The target is Lectin-C from Phytolacca americana.

Target sequence: APVCGVRASGRVCPDGYCCSQWGYCGTTEEYCGKGCQSQCDYNRCGKEFGGKECHDELCCSQYGWCGNSDGHCGEGCQSQCSYWRCGKDFGGRLCTEDMCCSQYGWCGLTDDHCEDGCQSQCDLPT

Starting minibinder sequence: VSASFAARRAAEGGDELAVEEAARFVLREMRRRGWPPPSADGKLPPEAIFLLQKLMREDARENGLSREELRQDFRAAERRIEELAR

Backbone model:
């Protein structure tokens, strides 16, 4: 049964997620695009969206999209441009909350962040 | 959801139960929200990784886990999601 939107008494999704046209919660275009019933700007940000900052400290691209890639966090980034960045190319910045710094200067907890090439807060002490 | 998760961990015991609950929650959300399934090599989609990282970091903060414990739990949960998705 639907969990959000008109068929669910107008309930909104937790965590700001988009309510799809069918009353289900998600964050992809199927939920946030055509037919979206509420919180449809989940992945949008920046000056065209009232200066809104992204969820999860994601970077706001020059085009007003939330994300965690070079295209979002690099040239033209509107806000939160370095929270998920780290390492030698970012002044030696350490990741928050004990996350590992990958060889490419990204914070995370996957093997790609914490194993070979990890710059700081890695699986093994150096 | 995160406060409820931490309370259940304390009530139901150790790290293995918390890992199982986090894994099942993330898998349920992947299906409910239409996120892609794990890839052929078992890697989770970015959306699921971000959710799992959020849950495990919150759990580690609330329960005082070490960096090593957080990392071990994250790996275990990541593997468990892949196993359950088969």
């Amino acid at each position: 049964a639907p969990v959000c939107g008109v068929r669910a008494s107008g309930r909104v999704c937790p965590d700001g997620y988009c309510c799809s046209q069918w009353g289900y919660c998600g964050t992809t275009e199927e939920y946030c695009g055509k037919g979206c019933q509420s919180q449809c700007d989940y992945n949008r940000c920046g000056k065209e969206f009232g200066g809104k900052e992204c969820h999860d400290e994601l970077c706001c691209s020059q085009y007003g999209w939330c994300g965690n890639s070079d295209g979002h966090c690099g040239e033209g980034c509107q806000s939160q441009c370095s929270y998920w960045r780290c390492g030698k190319d970012f002044g030696g910045r350490l990741c928050t909350e004990d996350m590992c710094c990958s060889q490419y200067g990204w914070c995370g907890l996957t093997d790609d962040h914490c194993e070979d090439g990890c710059q700081s807060q890695c699986d093994l002490p150096t | 959801v995160s406060a409820s998760f931490a309370a259940r961990r304390a009530a139901e015991g150790g790290d293995e139960l918390a890992v199982e609950e986090a894994a099942r929650f993330v898998l349920r959300e992947m299906r409910r929200r239409g996120w892609p399934p794990p890839s052929a090599d078992g890697k989770l989609p970015p959306e699921a990784i971000f959710l799992l990282q959020k849950l495990m970091r919150e759990d580690a903060r609330e329960n005082g886990l070490s960096r090593e414990e957080l990392r071990q739990d994250f790996r275990a949960a990541e593997r468990r999601i892949e196993e359950l998705a088969r």

All structures and binding outcomes here are computed predictions of the interface, untested by experiment.

## Mutant 1: R8A and I49V

With R8A and I49V, predicted binding is essentially unchanged from the starting design, which remains the baseline. Binder position 8, in helix 1, makes no lasting contact as either residue. In helix 3, Val49 rests against the target's Thr110 as isoleucine does, so a slightly smaller branched side chain appears sufficient.

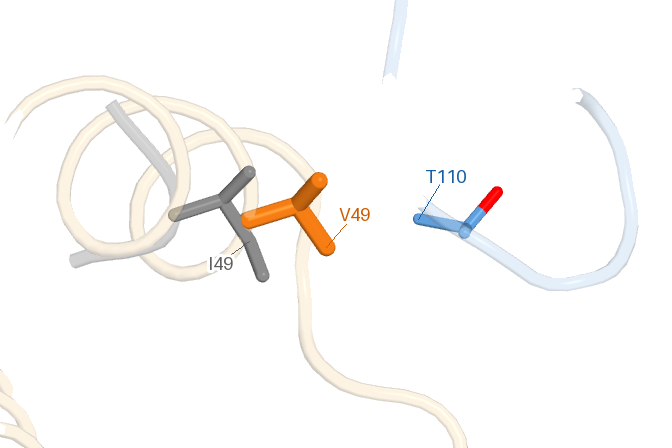
I49V beside target Thr110, with the old side chain gray, the new one orange and the target blue. Each close-up shows one of several predicted models, with close polar atoms joined by dashes; the text follows the consensus of the predictions, so the two can differ.

## Mutant 2: G34I

The loop substitution G34I reduces predicted binding. The binder's Gly34 grazes target Tyr31, whereas isoleucine finds no regular partner, and binder Phe50 shifts from target Leu58 and Asn68 to Asp56. Glycine permits backbone angles that branched residues resist, so isoleucine may reshape the loop and displace the binder.

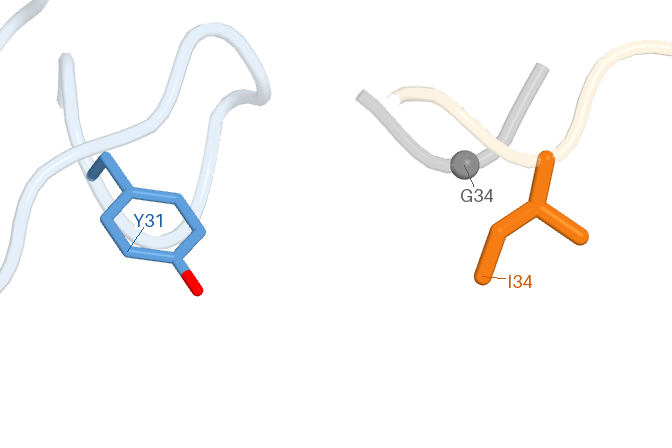
G34I near the target's Tyr31.

## Mutant 3: R33Y and F50S

Combining R33Y in helix 2 with F50S in helix 3 gives a mutant that scores below the baseline. Tyrosine trades arginine's hydrogen bond to target Tyr17 for contact with target Pro14 and Cys25. Serine loses the phenyl ring's contacts with target Leu58 and Asn68, probably because it is too short. Either loss could be responsible.

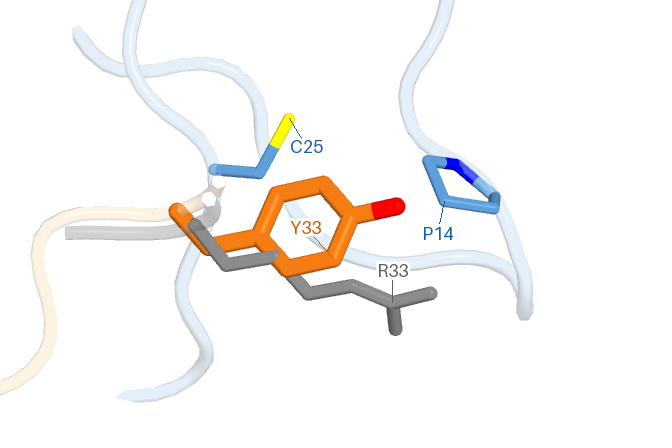
R33Y with target Pro14 and Cys25, the old binder superimposed on the new pose.

## Mutant 4: K43N and R57L

K43N and R57L together leave predicted binding about the same. The binder gives up the salt bridges from loop residue Lys43 to target Asp112 and from Arg57 in helix 3 to target Glu97. Leucine still lies against target Glu97, Met99 and Leu109, suggesting that nonpolar contact supplies much of what arginine offers here.

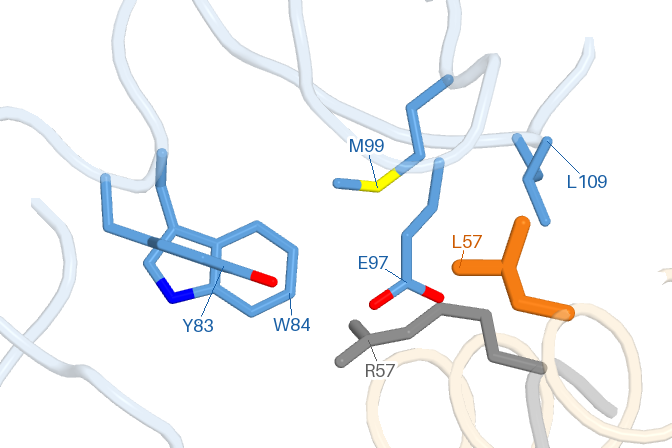
R57L among target Tyr83, Trp84, Glu97, Met99 and Leu109.

## Mutant 5: G34V and W35N

The loop mutant carrying G34V and W35N is predicted to bind more weakly. The binder's Val34 touches target Tyr31 and hydrogen-bonds to it through its own backbone, but Asn35 loses tryptophan's contact with target Tyr17. Salt bridges from binder Lys43 and Arg61 also disappear. Removing the large ring may be costly, though stiffening position 34 could equally explain the result, as in mutant 2.

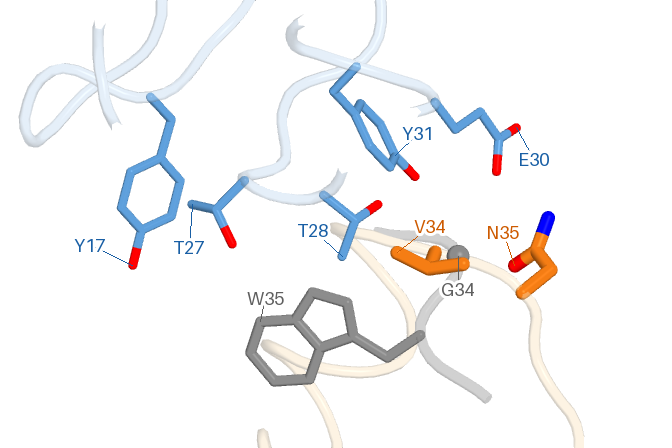
G34V and W35N near target Tyr17, Thr27, Thr28, Glu30 and Tyr31.

## Mutant 6: K43N and E47Y

When K43N is paired with E47Y, predicted binding is reduced. The salt bridge to target Asp112 again disappears. In helix 3, the binder's Glu47 brushes target Thr27 and Thr28, while tyrosine settles against nothing. Because mutant 4 tolerates K43N, E47Y is the likelier cause, although it is not tested alone.

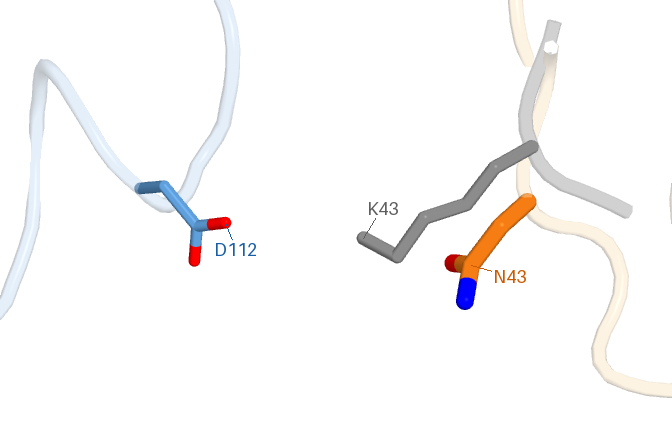
K43N beside the target's Asp112.

## Mutant 7: R33L and E68F

R33L with E68F improves predicted binding, and both substitutions enter the baseline. The binder's Leu33 gives up arginine's hydrogen bond to target Tyr17 but nestles against that ring and target Cys25 and Gly26. Its backbone now hydrogen-bonds to the backbone of target Thr27, an approach that a shorter, uncharged side chain may allow. In helix 4, binder Phe68 only skims target Cys122 and Asp123, where glutamate has no lasting contact. The contacts point to position 33, but the effects are not separated.

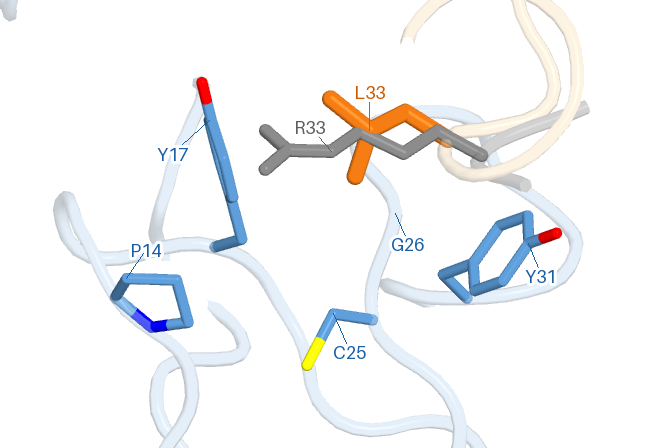
R33L among target Pro14, Tyr17, Cys25, Gly26 and Tyr31.

## Mutant 8: W35Q and F68K

Adding W35Q and F68K produces a mutant that scores about level with the new baseline, and neither is kept. Glutamine loses the hydrogen bond that binder Trp35 now makes to target Thr27, and lysine loses the faint contacts at position 68. Meanwhile, binder Gln53 and Lys54 gain contact with target Trp84. Either the lost interactions matter little or the new ones compensate.

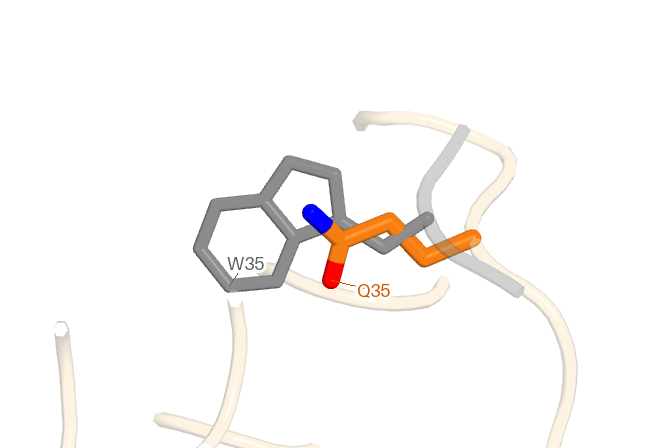
W35Q, with the old binder overlaid on the new pose and no target residue near enough to draw.

## Mutant 9: F50M and D59H

With F50M and D59H, both in helix 3, predicted binding is greatly improved, and this mutant becomes the baseline. The binder's Phe50 lies against target Leu58, Asn68 and Trp84; methionine keeps Trp84 and exchanges the others for target Asp56. Its flexible, sulfur-containing side chain suits aromatic surfaces and may fit the tryptophan better than a rigid ring does. Binder position 59 has no persistent target contact before or after, but an indirect benefit from removing its negative charge cannot be excluded.

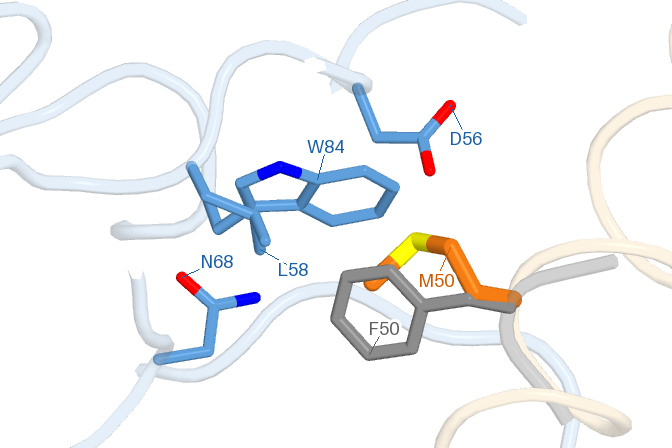
F50M with target Asp56, Leu58, Asn68 and Trp84.

## Mutant 10: R57H and F68R

The pair R57H and F68R scores slightly below the baseline. The binder's Arg57 forms a salt bridge with target Glu97, hydrogen-bonds to target Tyr83 and touches target Met99. Histidine retains only Glu97, bonding to its backbone, while Arg68 loses phenylalanine's marginal contacts. Histidine's shorter reach is a plausible cause of the small decline.

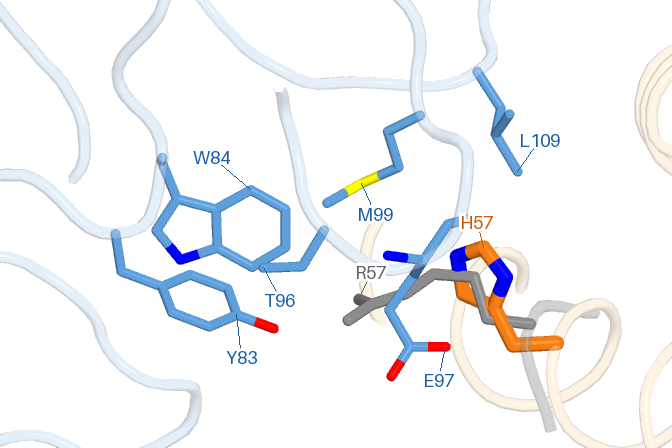
R57H among target Tyr83, Trp84, Thr96, Glu97, Met99 and Leu109.

## Mutant 11: Q53Y and R71Q

Q53Y and R71Q together sharply reduce predicted binding. In the baseline, Gln53 in helix 3 and Arg71 in helix 4 both hydrogen-bond to the backbone of target Leu109, and the arginine pairs with target Asp111, Glu115 and Asp123. The mutant cannot be placed reliably, so its contacts are unknown. Glutamine lacks the charge to complement that acidic cluster, and tyrosine may crowd the target backbone.

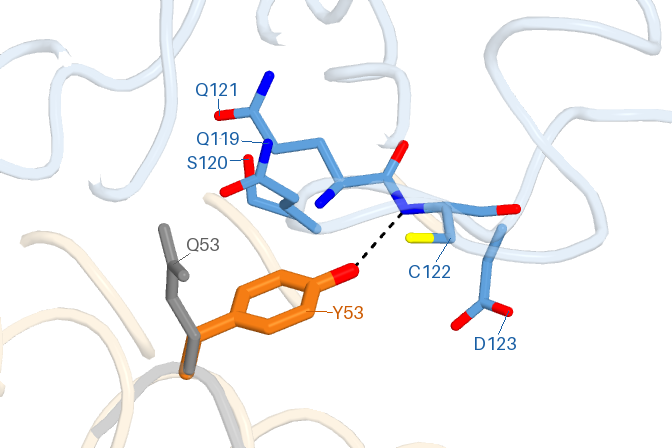
Q53Y with target Gln119 through Asp123, the old binder superimposed on the new pose.

## Mutant 12: L33R and M50F

Restoring the starting residues through L33R and M50F gives a design predicted to bind much more weakly. The binder's Arg33 loses the backbone hydrogen bond to target Thr27, and Phe50 returns to target Leu58 and Asn68 while keeping Trp84. Binder His59 and Phe68 are still present, so they appear unable to sustain the earlier gains by themselves.

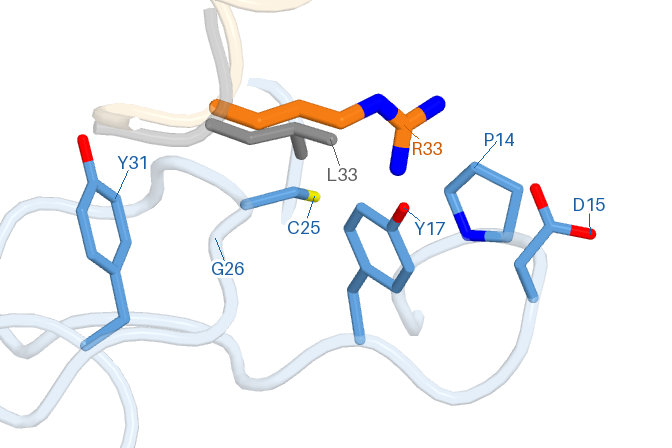
L33R near target Pro14, Asp15, Tyr17, Cys25, Gly26 and Tyr31.

## Mutant 13: I49Y and R67F

The mutant bearing I49Y and R67F scores far below the baseline. Before substitution, binder Ile49 touches target Thr110, while Arg67 in helix 4 lies along target Asp98 and hydrogen-bonds to the target backbone at Gln121 and Cys122. No trustworthy arrangement emerges for the mutant. Phenylalanine cannot supply those hydrogen bonds, and tyrosine may be too bulky for a site that accepts isoleucine or valine.

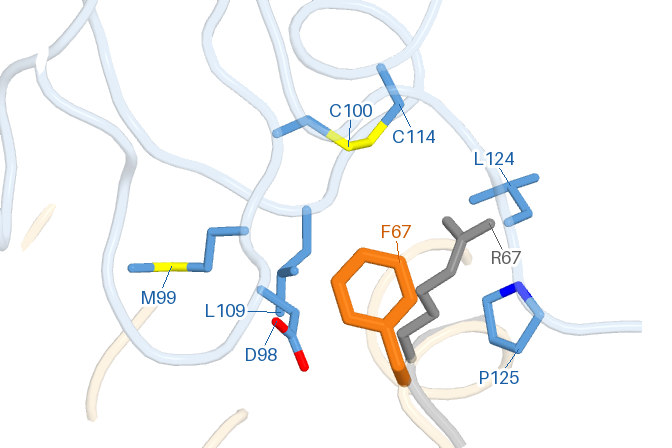
R67F with target residues including Asp98, Met99, Leu109 and Cys114.

## Mutant 14: L33A

L33A alone slightly improves predicted binding and is carried into the baseline. Alanine sheds leucine's contacts with target Tyr17 and Gly26 yet preserves the backbone hydrogen bond to target Thr27. The salt bridge from binder Lys54 to target Asp56 also goes. Lost contacts do not explain a gain, but the result suggests that backbone approach matters more than side-chain bulk at position 33.

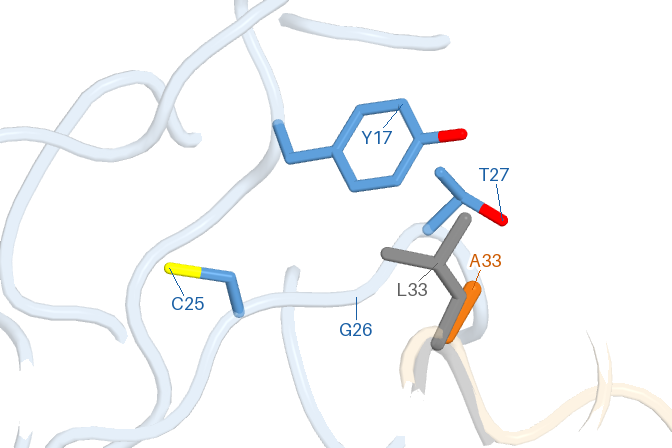
L33A beside target Tyr17, Cys25, Gly26 and Thr27.

## Mutant 15: A3R and A33R

After A3R and A33R, predicted binding is reduced. Binder position 3, in helix 1, engages the target in neither form. The binder's Arg33 reaches target Tyr17 and the Cys25 backbone, but the hydrogen bonds from binder positions 33 and 35 to target Thr27 vanish. As in mutant 12, the long side chain seems to interfere with backbone pairing.

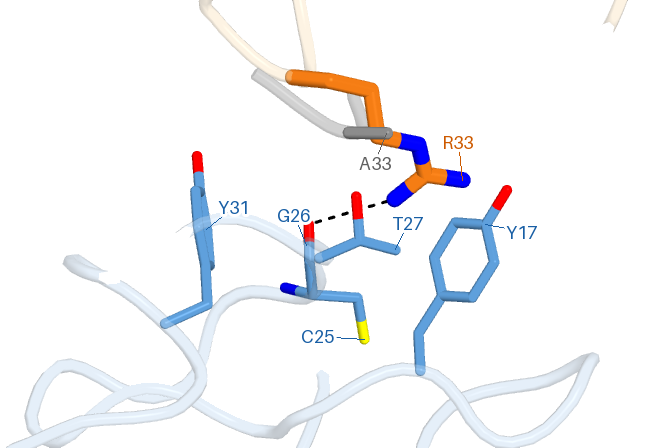
A33R among target Tyr17, Cys25, Gly26, Thr27 and Tyr31.

## Mutant 16: F68R and L70F

Introducing F68R and L70F into helix 4 greatly reduces predicted binding. The baseline's Leu70 sits against target Leu109 and its Phe68 is peripheral; the mutant's position on the target is too uncertain to interpret. Since F68R accompanies only a slight decline in mutant 10, suspicion falls on L70F, whose larger ring may not fit beside the target leucine.

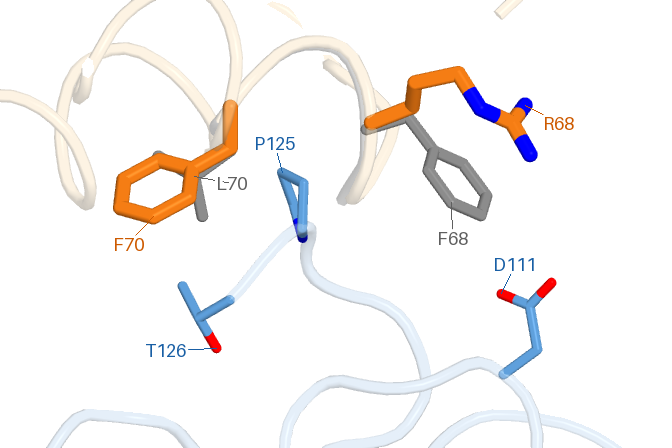
L70F and F68R with target Asp111, Pro125 and Thr126, the old binder overlaid on the new pose.

## Mutant 17: R32A

The single mutant R32A is predicted to bind more weakly than the baseline. In helix 2, binder Arg32 leans on target Tyr17 while its backbone hydrogen-bonds to target Tyr31. Alanine makes only glancing contact with target Cys25 and Tyr31, and the neighboring binder Ala33 loses its bond to target Thr27. The long arginine probably helps hold this end of the helix in place.

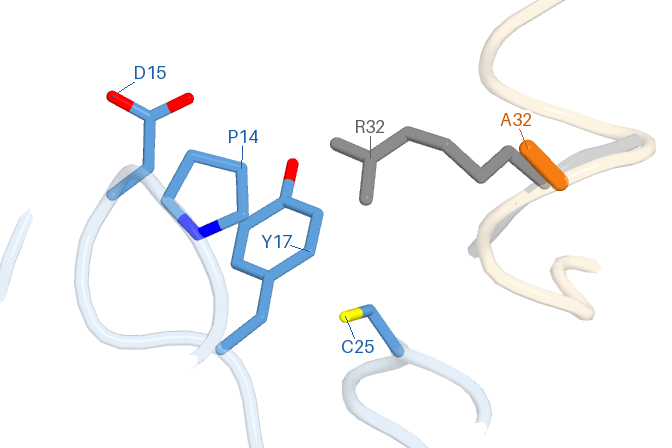
R32A near target Pro14, Asp15, Tyr17 and Cys25.

## Mutant 18: R75Q

R75Q, in helix 4, scores slightly below the baseline and is not kept. Both arginine and glutamine sit at the fringe of target Asp111 and Glu115. In the mutant, however, binder Glu78 lies close to the like-charged target Asp111. The arginine's positive charge may therefore help offset repulsion even without a firm salt bridge.

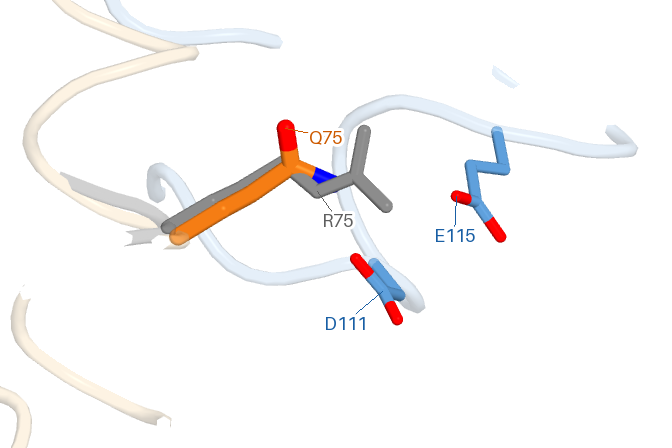
R75Q beside target Asp111 and Glu115.

## What the predictions favor

The best design is mutant 14, which scores far above the start and differs from it by R33A, F50M, D59H and E68F.

Final sequence: VSASFAARRAAEGGDELAVEEAARFVLREMRRAGWPPPSADGKLPPEAIMLLQKLMREHARENGLSRFELRQDFRAAERRIEELAR

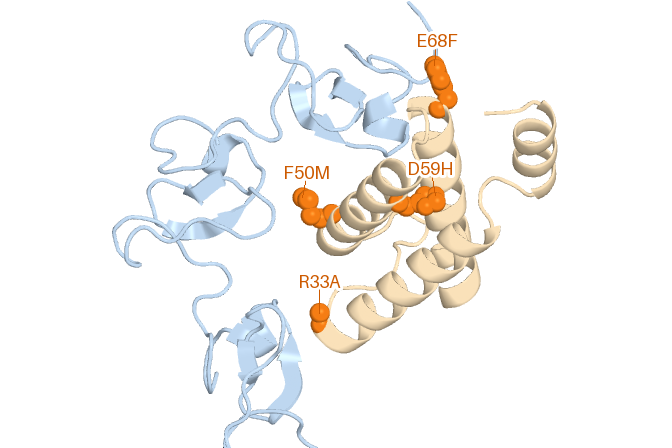
The final complex, with the target pale blue, the binder pale orange and the side chains that differ from the start as orange spheres.

The modelled interface centers on binder helices 3 and 4, around target Leu109 and Thr110. The predictions favor modest aliphatic side chains at binder positions 49 and 70, alongside Phe74, with Gln53 and Arg67 supplying hydrogen bonds to the target backbone. Positive charge suits the acidic surroundings: binder Arg71 meets target Asp111, Glu115 and Asp123, with binder Arg75 nearby, and binder Arg57 and Arg61 meet target Glu97. The salt bridges from binder positions 43 and 57 appear more dispensable, at least when leucine occupies 57.

Beyond this center, the favored binder has a flexible methionine at 50 against target Trp84, a long arginine at 32 against target Tyr17, a small uncharged residue at 33 that allows backbone pairing with target Thr27, and glycine at 34. The predictions disfavor arginine at 33 and branched residues at 34. They also argue against neutralizing Arg71 or placing aromatic rings at 49, 53, 67 or 70, although those warnings rest on paired substitutions whose individual effects remain unresolved.